# Reshaping a nanobody interface with a Flavobacterium host attachment protein

The starting design was a 120-residue nanobody seated against a helix and a neighbouring strand of a host attachment protein from Flavobacterium. All structures and binding outcomes described here were computed, not measured.

Target sequence, possibly one domain of the protein: MKNWKKQTGVWIDSSEAVIITLFDGGENVTEIKSGIYYDDEIDKGASSRYGQEAHHYKYGKQNNNQLDHFLDNVISQVKESDELFIFGPAETKTKLHQKIYDEHLIDYRKLKSVQATNKMTPSEILANVKEFYKN

Starting nanobody: QVQLVESGGGLVQAGGSLRLSCAASGSISRIEVMGWYRQAPGKQREVVATSTRRGNPFYADSVKGRFTISRDNDKNTVDLQMNNLKPEDTADYYCRADVLDSSENINPYWGQGTQVTVSS

Computed backbone of the complex, before any changes:
């Protein structure tokens, strides 16, 4: 078996993560959906004011459990990476960083950077990961 | 833009105590994690203890019960109280901080290190 370094980038926001692992001659791309939606996404579909308070409570509580499972799933996908780069437009990247340290889930030497970025297309995400690890 | 300054290293007899201190200064919005790491000659740098912003500490198994990390978020300092020191604790000790900047990036910073030598 060849001894190639597995270099991984994770683009993450509140809705999804795109995980790209580079290896000799190619890349692997994994997408994970969080199942989370926020008040502004829900409000555009909901017109009733009567359910807003109950809807907000249920939404917030359900999303905390879903966020935790989402972050665990992302971490499980990158545990075997040799290097890790996290980026994205939302606070989700910061929460992932905190969870990694709070639970000591990944060797700190592997986590190279956490960067704020705008929302990106899949091709932009791949390009950003390749550029980060370019020599 | 961020500087970490360590202090408190030195030579101590086995069974003794030392307190390491680290202060972060510069262009800091918020520090997410501060911690202590060490590197003995010929070995890889390893975690000793870390403290997140909420103050939930992590300790390496080799130092649990003997070392205590404490963090002051207002002063951006982290201390490591090292009790019952053993010769295997001999190493260069480094402070690390993961700092959130105004652009919402989190970047790691390291101090220059302070030597701890524990004589038998």
């Amino acid at each position: 078996m060849k001894n190639w370094k597995k270099q991984t980038g994770v683009w993450i926001d509140s809705s999804e993560a795109v995980i790209i692992t580079l290896f000799d001659g190619g890349e692997n791309v994994t997408e994970i959906k969080s199942g989370i939606y926020y008040d502004d996404e829900i409000d555009k579909g909901a017109s009733s004011r009567y359910g807003q308070e109950a809807h907000h409570y249920k939404y917030g509580k359900q999303n905390n459990n879903q966020l935790d499972h989402f972050l665990d799933n992302v971490i499980s996908q990158v545990k075997e990476s040799d290097e890790l780069f996290i980026f994205g437009p939302a606070e989700t990247k910061t929460k992932l960083h905190q969870k990694i340290y709070d639970e000591h889930l990944i060797d700190y030497r592997k986590l190279k950077s956490v960067q704020a970025t705008n929302k990106m297309t899949p091709s932009e995400i791949l390009a950003n990961v390749k550029e980060f690890y370019k020599n | 833009q961020v500087q970490l300054v360590e202090s408190g290293g030195g030579l101590v007899q086995a069974g003794g105590s030392l307190r390491l201190s680290c202060a972060a200064s510069g262009s800091i919005s918020r520090i997410e994690v501060m911690g202590w790491y060490r590197q003995a000659p010929g070995k890889q740098r390893e975690v000793v203890a870390t403290s997140t912003r909420r103050g939930n500490p992590f300790y390496a198994d080799s130092v649990k019960g003997r070392f205590t990390i404490s963090r002051d978020n207002d002063k951006n300092t982290v201390d490591l109280q090292m009790n019952n020191l053993k010769p295997e604790d001999t190493a260069d000790y480094y402070c690390r901080a993961d700092v959130l900047d105004s652009s919402e990036n989190i970047n790691p910073y390291w101090g220059q290190g302070t030597q701890v030598t524990v004589s038998s």

Numbering runs sequentially along each chain and follows no antibody convention. In the binder's CDR3, I106 lay against target T94, H97 and V114 and paired its backbone with that of V114. Binder D98 hydrogen-bonded to target H97 and Y101, and binder R96 also bonded to Y101. Binder E104 formed a salt bridge with target K93, while binder N105 reached the backbone of target A116.

From CDR1, E32 hydrogen-bonded to target Q98 and V33 leaned on target Y101. From CDR2, T52 met target D102 and F58 rested on target H104. The framework took part too, with Y37 against target Y108 and the R45 backbone bonded to target R109.

Each variant was built on, and compared with, the best design so far, called the reference. A swap was carried forward only if it improved the prediction.

## 1. T52→S

In this binder, T52→S was predicted to leave binding about the same. The CDR2 threonine had hydrogen-bonded to target D102 and packed against it, whereas serine, one methyl group smaller, only grazed it. That contact apparently contributed little, and the starting design remained the reference.

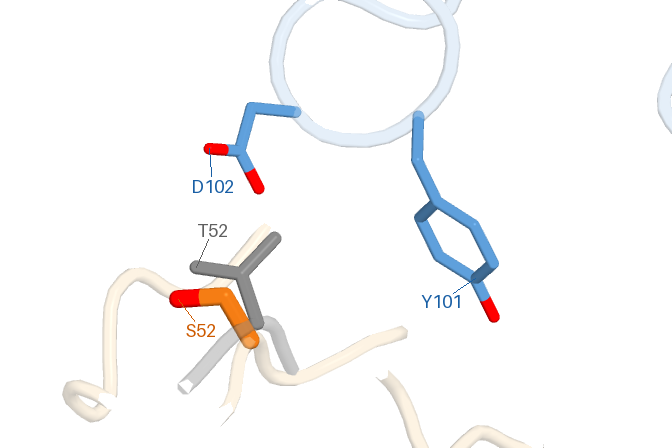
Binder T52→S beside target Y101 and D102, with the old side chain in gray, the new one in orange and target residues in blue. Dashes in these pictures mark polar contacts in a single prediction; the description keeps to bonds found in a majority of the models.

## 2. T52→F

The T52→F variant's predicted affinity for the target decreased sharply. With phenylalanine replacing the threonine that had met target D102, the binder could not be placed reliably. Since serine had been tolerated, the likely trouble was a large ring with too little room beside the helix.

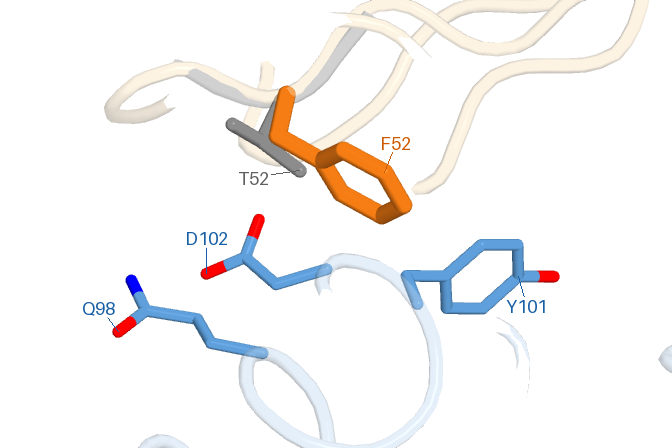
Binder T52→F, with the variant laid onto the earlier design's pose, near target Q98, Y101 and D102.

## 3. T50→Y

The takeaway for T50→Y was a large improvement in predicted binding. Threonine at this CDR2 position had made no lasting contact with the target. Tyrosine packed against target Y101 and H104, and hydrogen-bonded to both H104 and the Y101 backbone. Binder R96 also gained contact with target Y108.

The longer side chain seemed to fill a gap, its ring covering aromatic surface while its hydroxyl found polar partners. This variant became the reference.

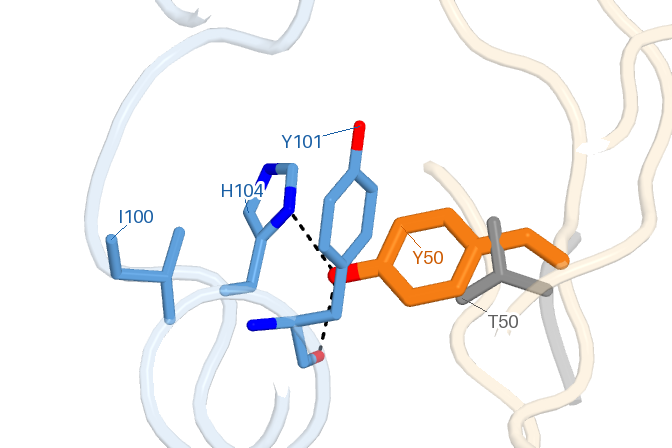
Binder T50→Y with target I100, Y101 and H104.

## 4. I106→F

The I106→F variant's modelled engagement with the target faded badly. Isoleucine had fitted against target T94, H97 and V114, where helix meets strand, but phenylalanine yielded no dependable model of the complex. A broad, rigid ring may have been unable to occupy that spot while preserving the backbone pairing with V114.

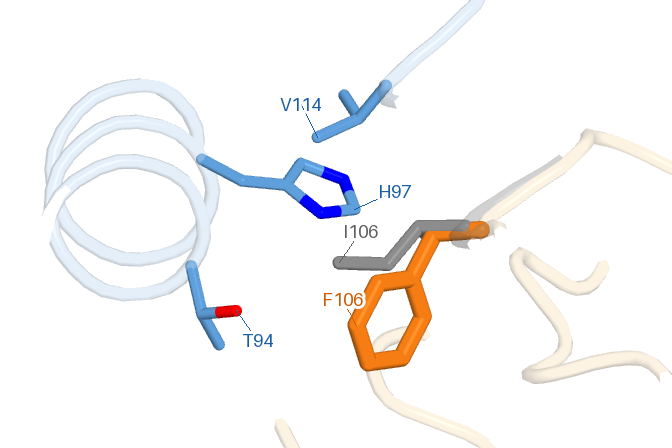
Binder I106→F with target T94, H97 and V114.

## 5. F58→M

In this binder, F58→M reduced predicted binding. Methionine lay against target H104, as phenylalanine had, so the contacts alone did not explain the loss. The flexible chain may have been costlier to hold in place, but that was only a guess.

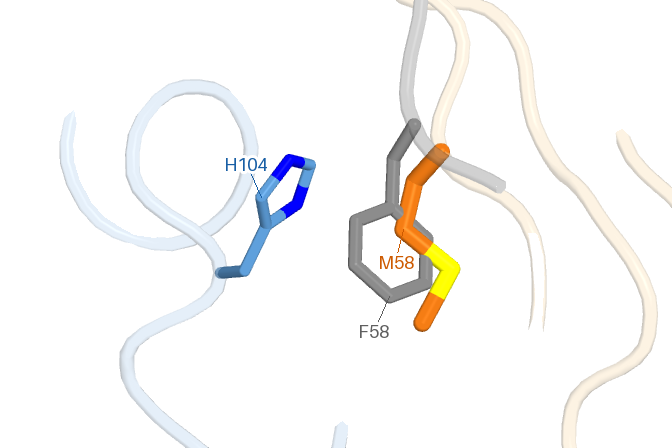
Binder F58→M beside target H104.

## 6. V33→S

The V33→S variant's computed affinity for the target decreased. Both side chains touched target Y101 from CDR1, which pointed to the character of the contact as the difference. Valine offers an aromatic ring two methyl groups, and the smaller, polar serine probably made a poorer partner.

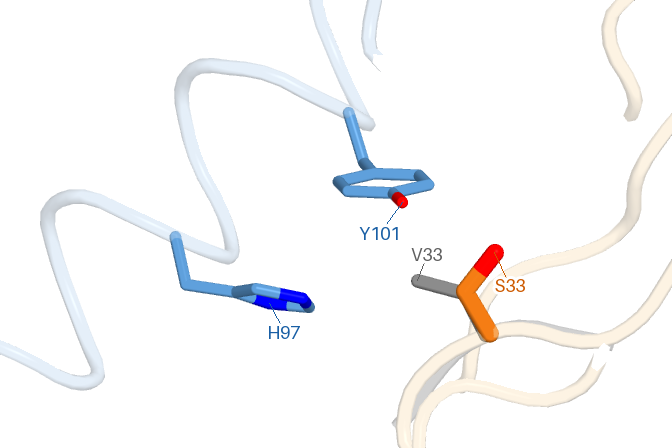
Binder V33→S near target H97 and Y101.

## 7. E32→L

For E32→L, the upshot was better predicted binding. In the reference, the glutamate lay against target H97, and leucine kept that contact. Burying part of a hydrocarbon side chain generally costs less than burying a charge, which may have favored leucine.

The surroundings shifted as well, so the cause was uncertain. Binder R45 gained packing against target Y108, while binder R96 lost its hydrogen bond to that residue's backbone. Binder N105 and N107 let go of target Q115 and S113, respectively. The new reference carried L32 and Y50.

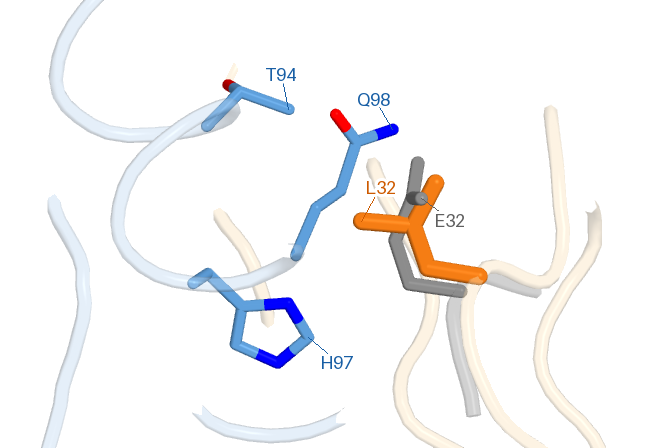
Binder E32→L with target T94, H97 and Q98.

## 8. G55→N

The G55→N variant's engagement with the target was expected to weaken. Glycine had only brushed target D102, and asparagine found no stable partner. Packing was also lost between binder T52 and target D102, and between binder R45 and target Y108. Glycine allows unusual backbone angles, so replacing it may have nudged CDR2 and altered how the binder sat.

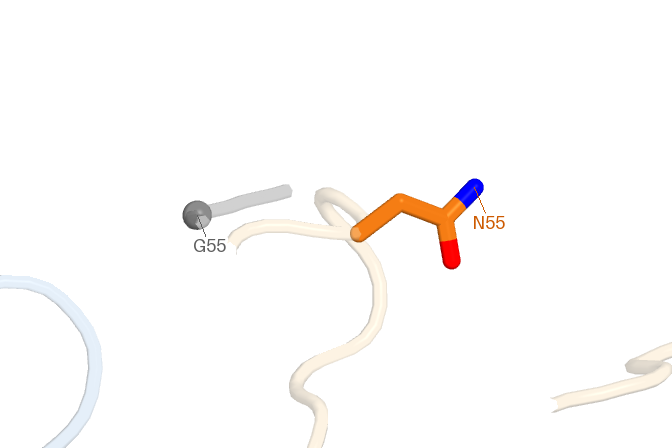
Binder G55→N, with the old binder laid onto the new pose and no target residue close enough to be drawn.

## 9. Y50→K

In this binder, Y50→K greatly reduced predicted binding. Lysine scarcely reached target Y101 and H104, giving up the tyrosine's packing and hydrogen bonds. Binder R45 also lost its hold on target Y108, and binder R54 its salt bridge to target D102. Length alone seemed a poor substitute for a flat ring tipped with a hydroxyl.

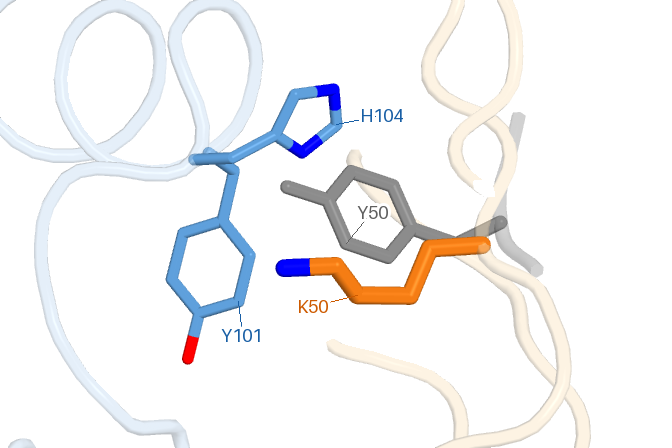
Binder Y50→K beside target Y101 and H104.

## 10. Y50→T

The Y50→T variant's predicted affinity dropped steeply. Restoring the original threonine left only glancing contact with target Y101 and Y108, and the binder's framework residues R45 and W110 came away from Y108. The tyrosine's reach to target Y101 and H104 therefore still appeared important with L32 in place.

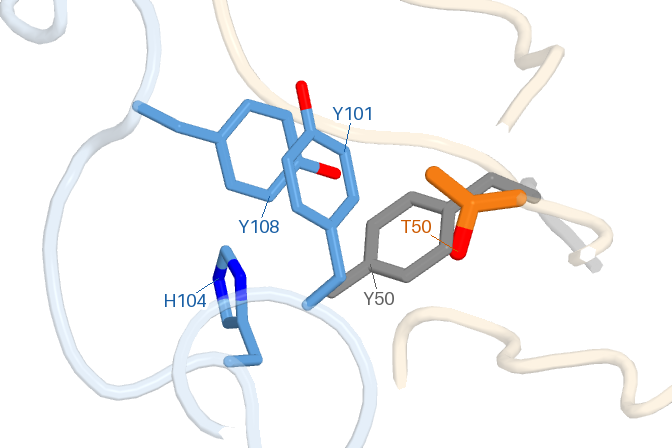
Binder Y50→T with target Y101, H104 and Y108.

## 11. R54→W

The takeaway for R54→W was that modelled binding deteriorated severely. The CDR2 arginine had formed a salt bridge with target D102, whereas tryptophan lay against target Q98. Binder D98 gained packing against target Y101, but binder T52 lost its packing against target Y101 and D102, and binder R45 lost a backbone hydrogen bond with target Y108.

The missing charge could have mattered, as could a bulky indole unsettling the loop. This swap did not separate the two.

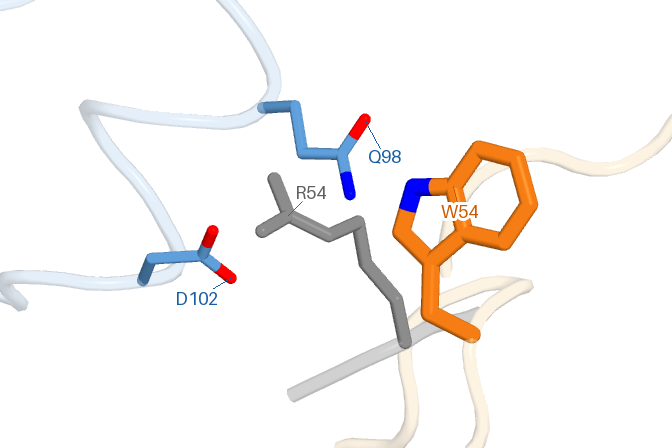
Binder R54→W near target Q98 and D102.

## 12. P108→F

The P108→F variant's engagement with the target was predicted to strengthen. Proline at this CDR3 position had had no consistent partner, while phenylalanine spread across target L111, K112 and S113, where a loop runs into the strand.

The added surface apparently outweighed two losses, the salt bridge from binder R54 to target D102 and the packing of binder R96 against target Y108. That salt bridge was thus dispensable here, making bulk a more plausible culprit in R54→W. Binder F108 joined L32 and Y50 in the reference.

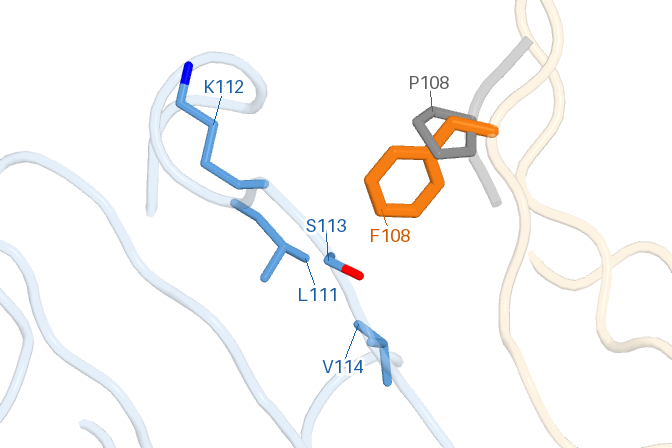
Binder P108→F with target L111, K112, S113 and V114.

## 13. F108→I

In this binder, F108→I cut predicted binding sharply. Isoleucine kept contact with target L111 but no longer covered K112 or S113. Binder R54 regained its salt bridge to target D102 and binder R96 bonded to the target Y108 backbone, without making up the difference. The site seemed to need the breadth of a ring as well as hydrophobicity.

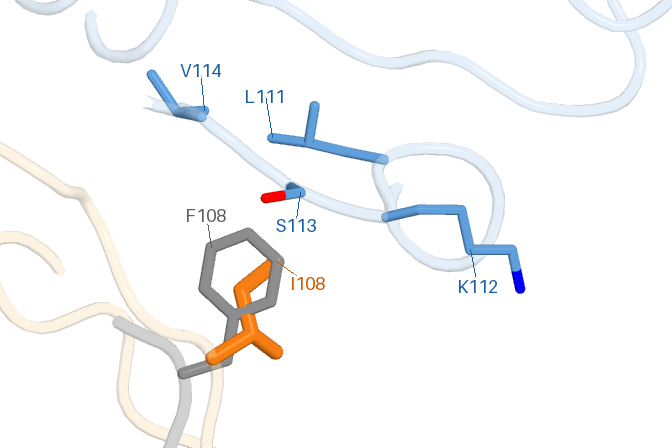
Binder F108→I with target L111, K112, S113 and V114.

## 14. F58→I

The F58→I variant's computed affinity was roughly maintained. Isoleucine gave up the packing against target H104 and only skimmed target Y101 and D102, and binder Y50 lost its hydrogen bond to H104.

A ring at binder position 58 therefore looked optional, at least in this background. The contacts did not reveal why methionine had fared worse in an earlier one. The reference kept F58.

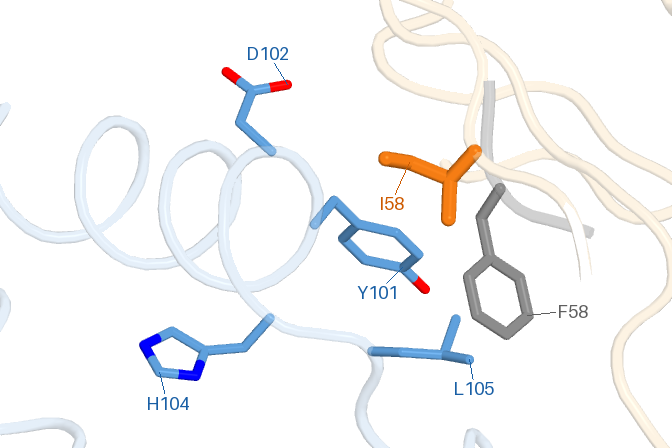
Binder F58→I near target Y101, D102, H104 and L105.

## 15. D98→V

For D98→V, the result was a large fall in predicted binding. The CDR3 aspartate had nestled against target H97 and Y101 and hydrogen-bonded to both. Valine hardly met either, and binder L32 lost contact with H97 too. These target rings carry polar groups, and a nonpolar side chain probably left them without a suitable partner.

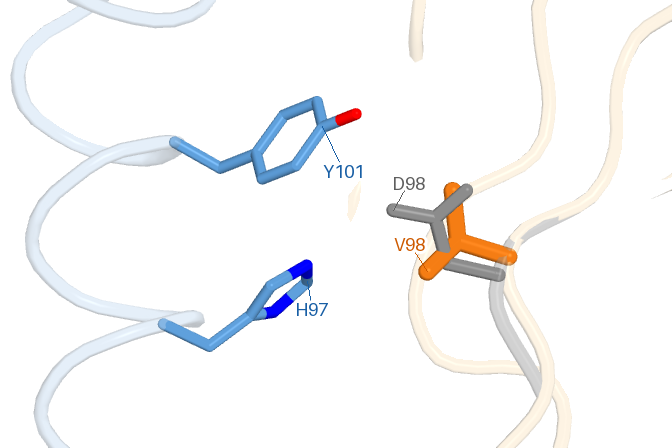
Binder D98→V beside target H97 and Y101.

## 16. N105→Q

The N105→Q variant's modelled engagement with the target remained about steady. Asparagine had hydrogen-bonded to the backbone of target A116, and glutamine, one methylene longer, rested on neighbouring Q115 instead. It looked like an even trade along the strand, and the reference retained N105.

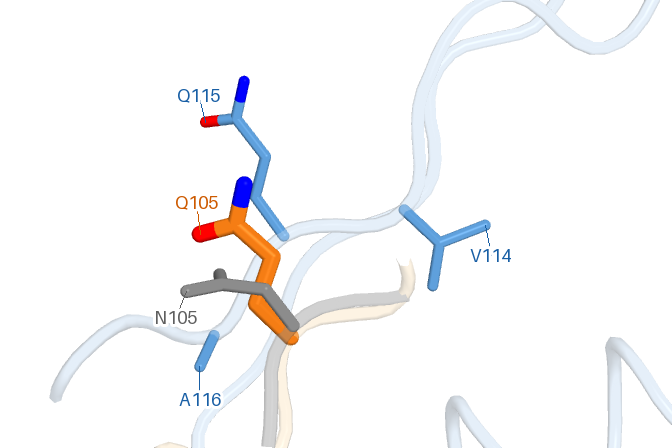
Binder N105→Q with target V114, Q115 and A116.

## 17. D98→G

In this binder, D98→G was predicted to weaken binding greatly. With no side chain, glycine lost the aspartate's grip on target H97 and Y101. Binder Y50 picked up contact with target Y108, but binder W110 came off that residue and binder Q44 lost its hydrogen bond to target R109.

Since both glycine and valine fared so poorly, the simplest explanation was the loss of the carboxylate and its hydrogen bonds.

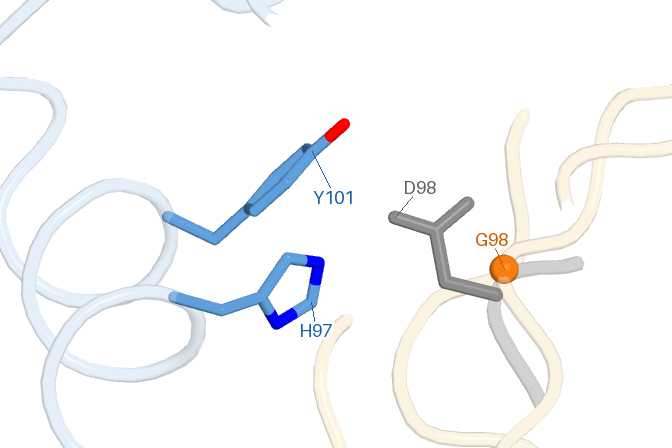
Binder D98→G beside target H97 and Y101.

## 18. I106→L

The I106→L variant's predicted affinity decreased steeply. Leucine preserved the packing against target H97 and V114 and the backbone pairing with V114, but lost contact with target T94. That was a small visible change for so large an effect. Together with the phenylalanine result, it suggested a site sensitive to shape, suited to isoleucine's branch close to the backbone.

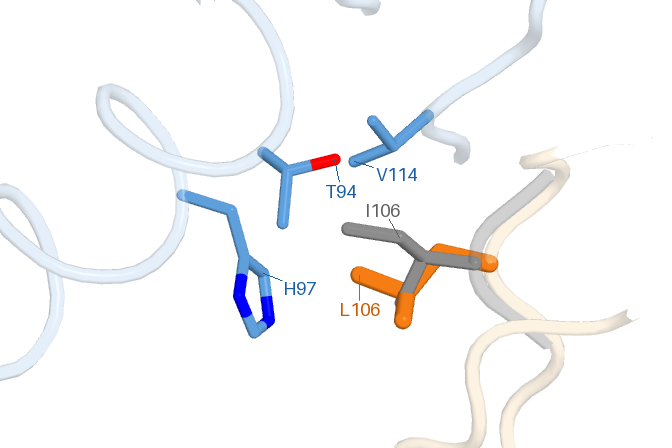
Binder I106→L with target T94, H97 and V114.

## The final design

The best design was variant 12, which combined E32→L, T50→Y and P108→F. Its interface was modelled with confidence, and its predicted binding was far better than that of the starting nanobody.

Final sequence: QVQLVESGGGLVQAGGSLRLSCAASGSISRILVMGWYRQAPGKQREVVAYSTRRGNPFYADSVKGRFTISRDNDKNTVDLQMNNLKPEDTADYYCRADVLDSSENINFYWGQGTQVTVSS

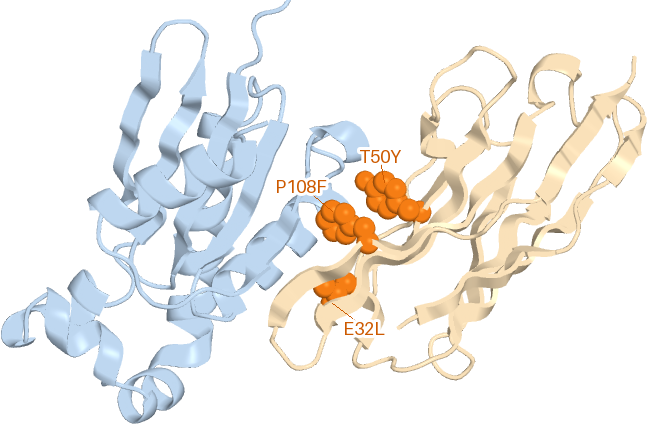
The whole final complex, with the target in pale blue, the binder in pale orange and the side chains changed by E32→L, T50→Y and P108→F as orange spheres.

## What this target wants from a binder

The predictions favored a binder that held the target helix around H97 and Y101 while pairing with the strand at V114. Two CDR3 positions appeared to anchor that arrangement: an aspartate at 98 to hydrogen-bond to both target rings, and an isoleucine at 106 to fit between helix and strand.

Aromatic side chains were favored where they reached additional target surface. Tyrosine at binder position 50, against target Y101 and H104, gave the largest predicted gain, and phenylalanine at binder position 108 covered target L111 to S113. In CDR1, the predictions preferred modest hydrophobic residues, with L32 on target H97 and V33 on target Y101. The framework completed the modelled interface at target Y108 and R109 through binder Y37, Q44 and W110, though these were never varied.

The predictions allowed some latitude in the binder, tolerating serine at 52, isoleucine at 58 and glutamine at 105. They disfavored serine at 33, asparagine in place of G55 and methionine at 58. They weighed most heavily against putting large rings at 52, 54 or 106, taking the rings away from 50 or 108, removing the carboxylate at 98, and even exchanging I106 for its isomer leucine.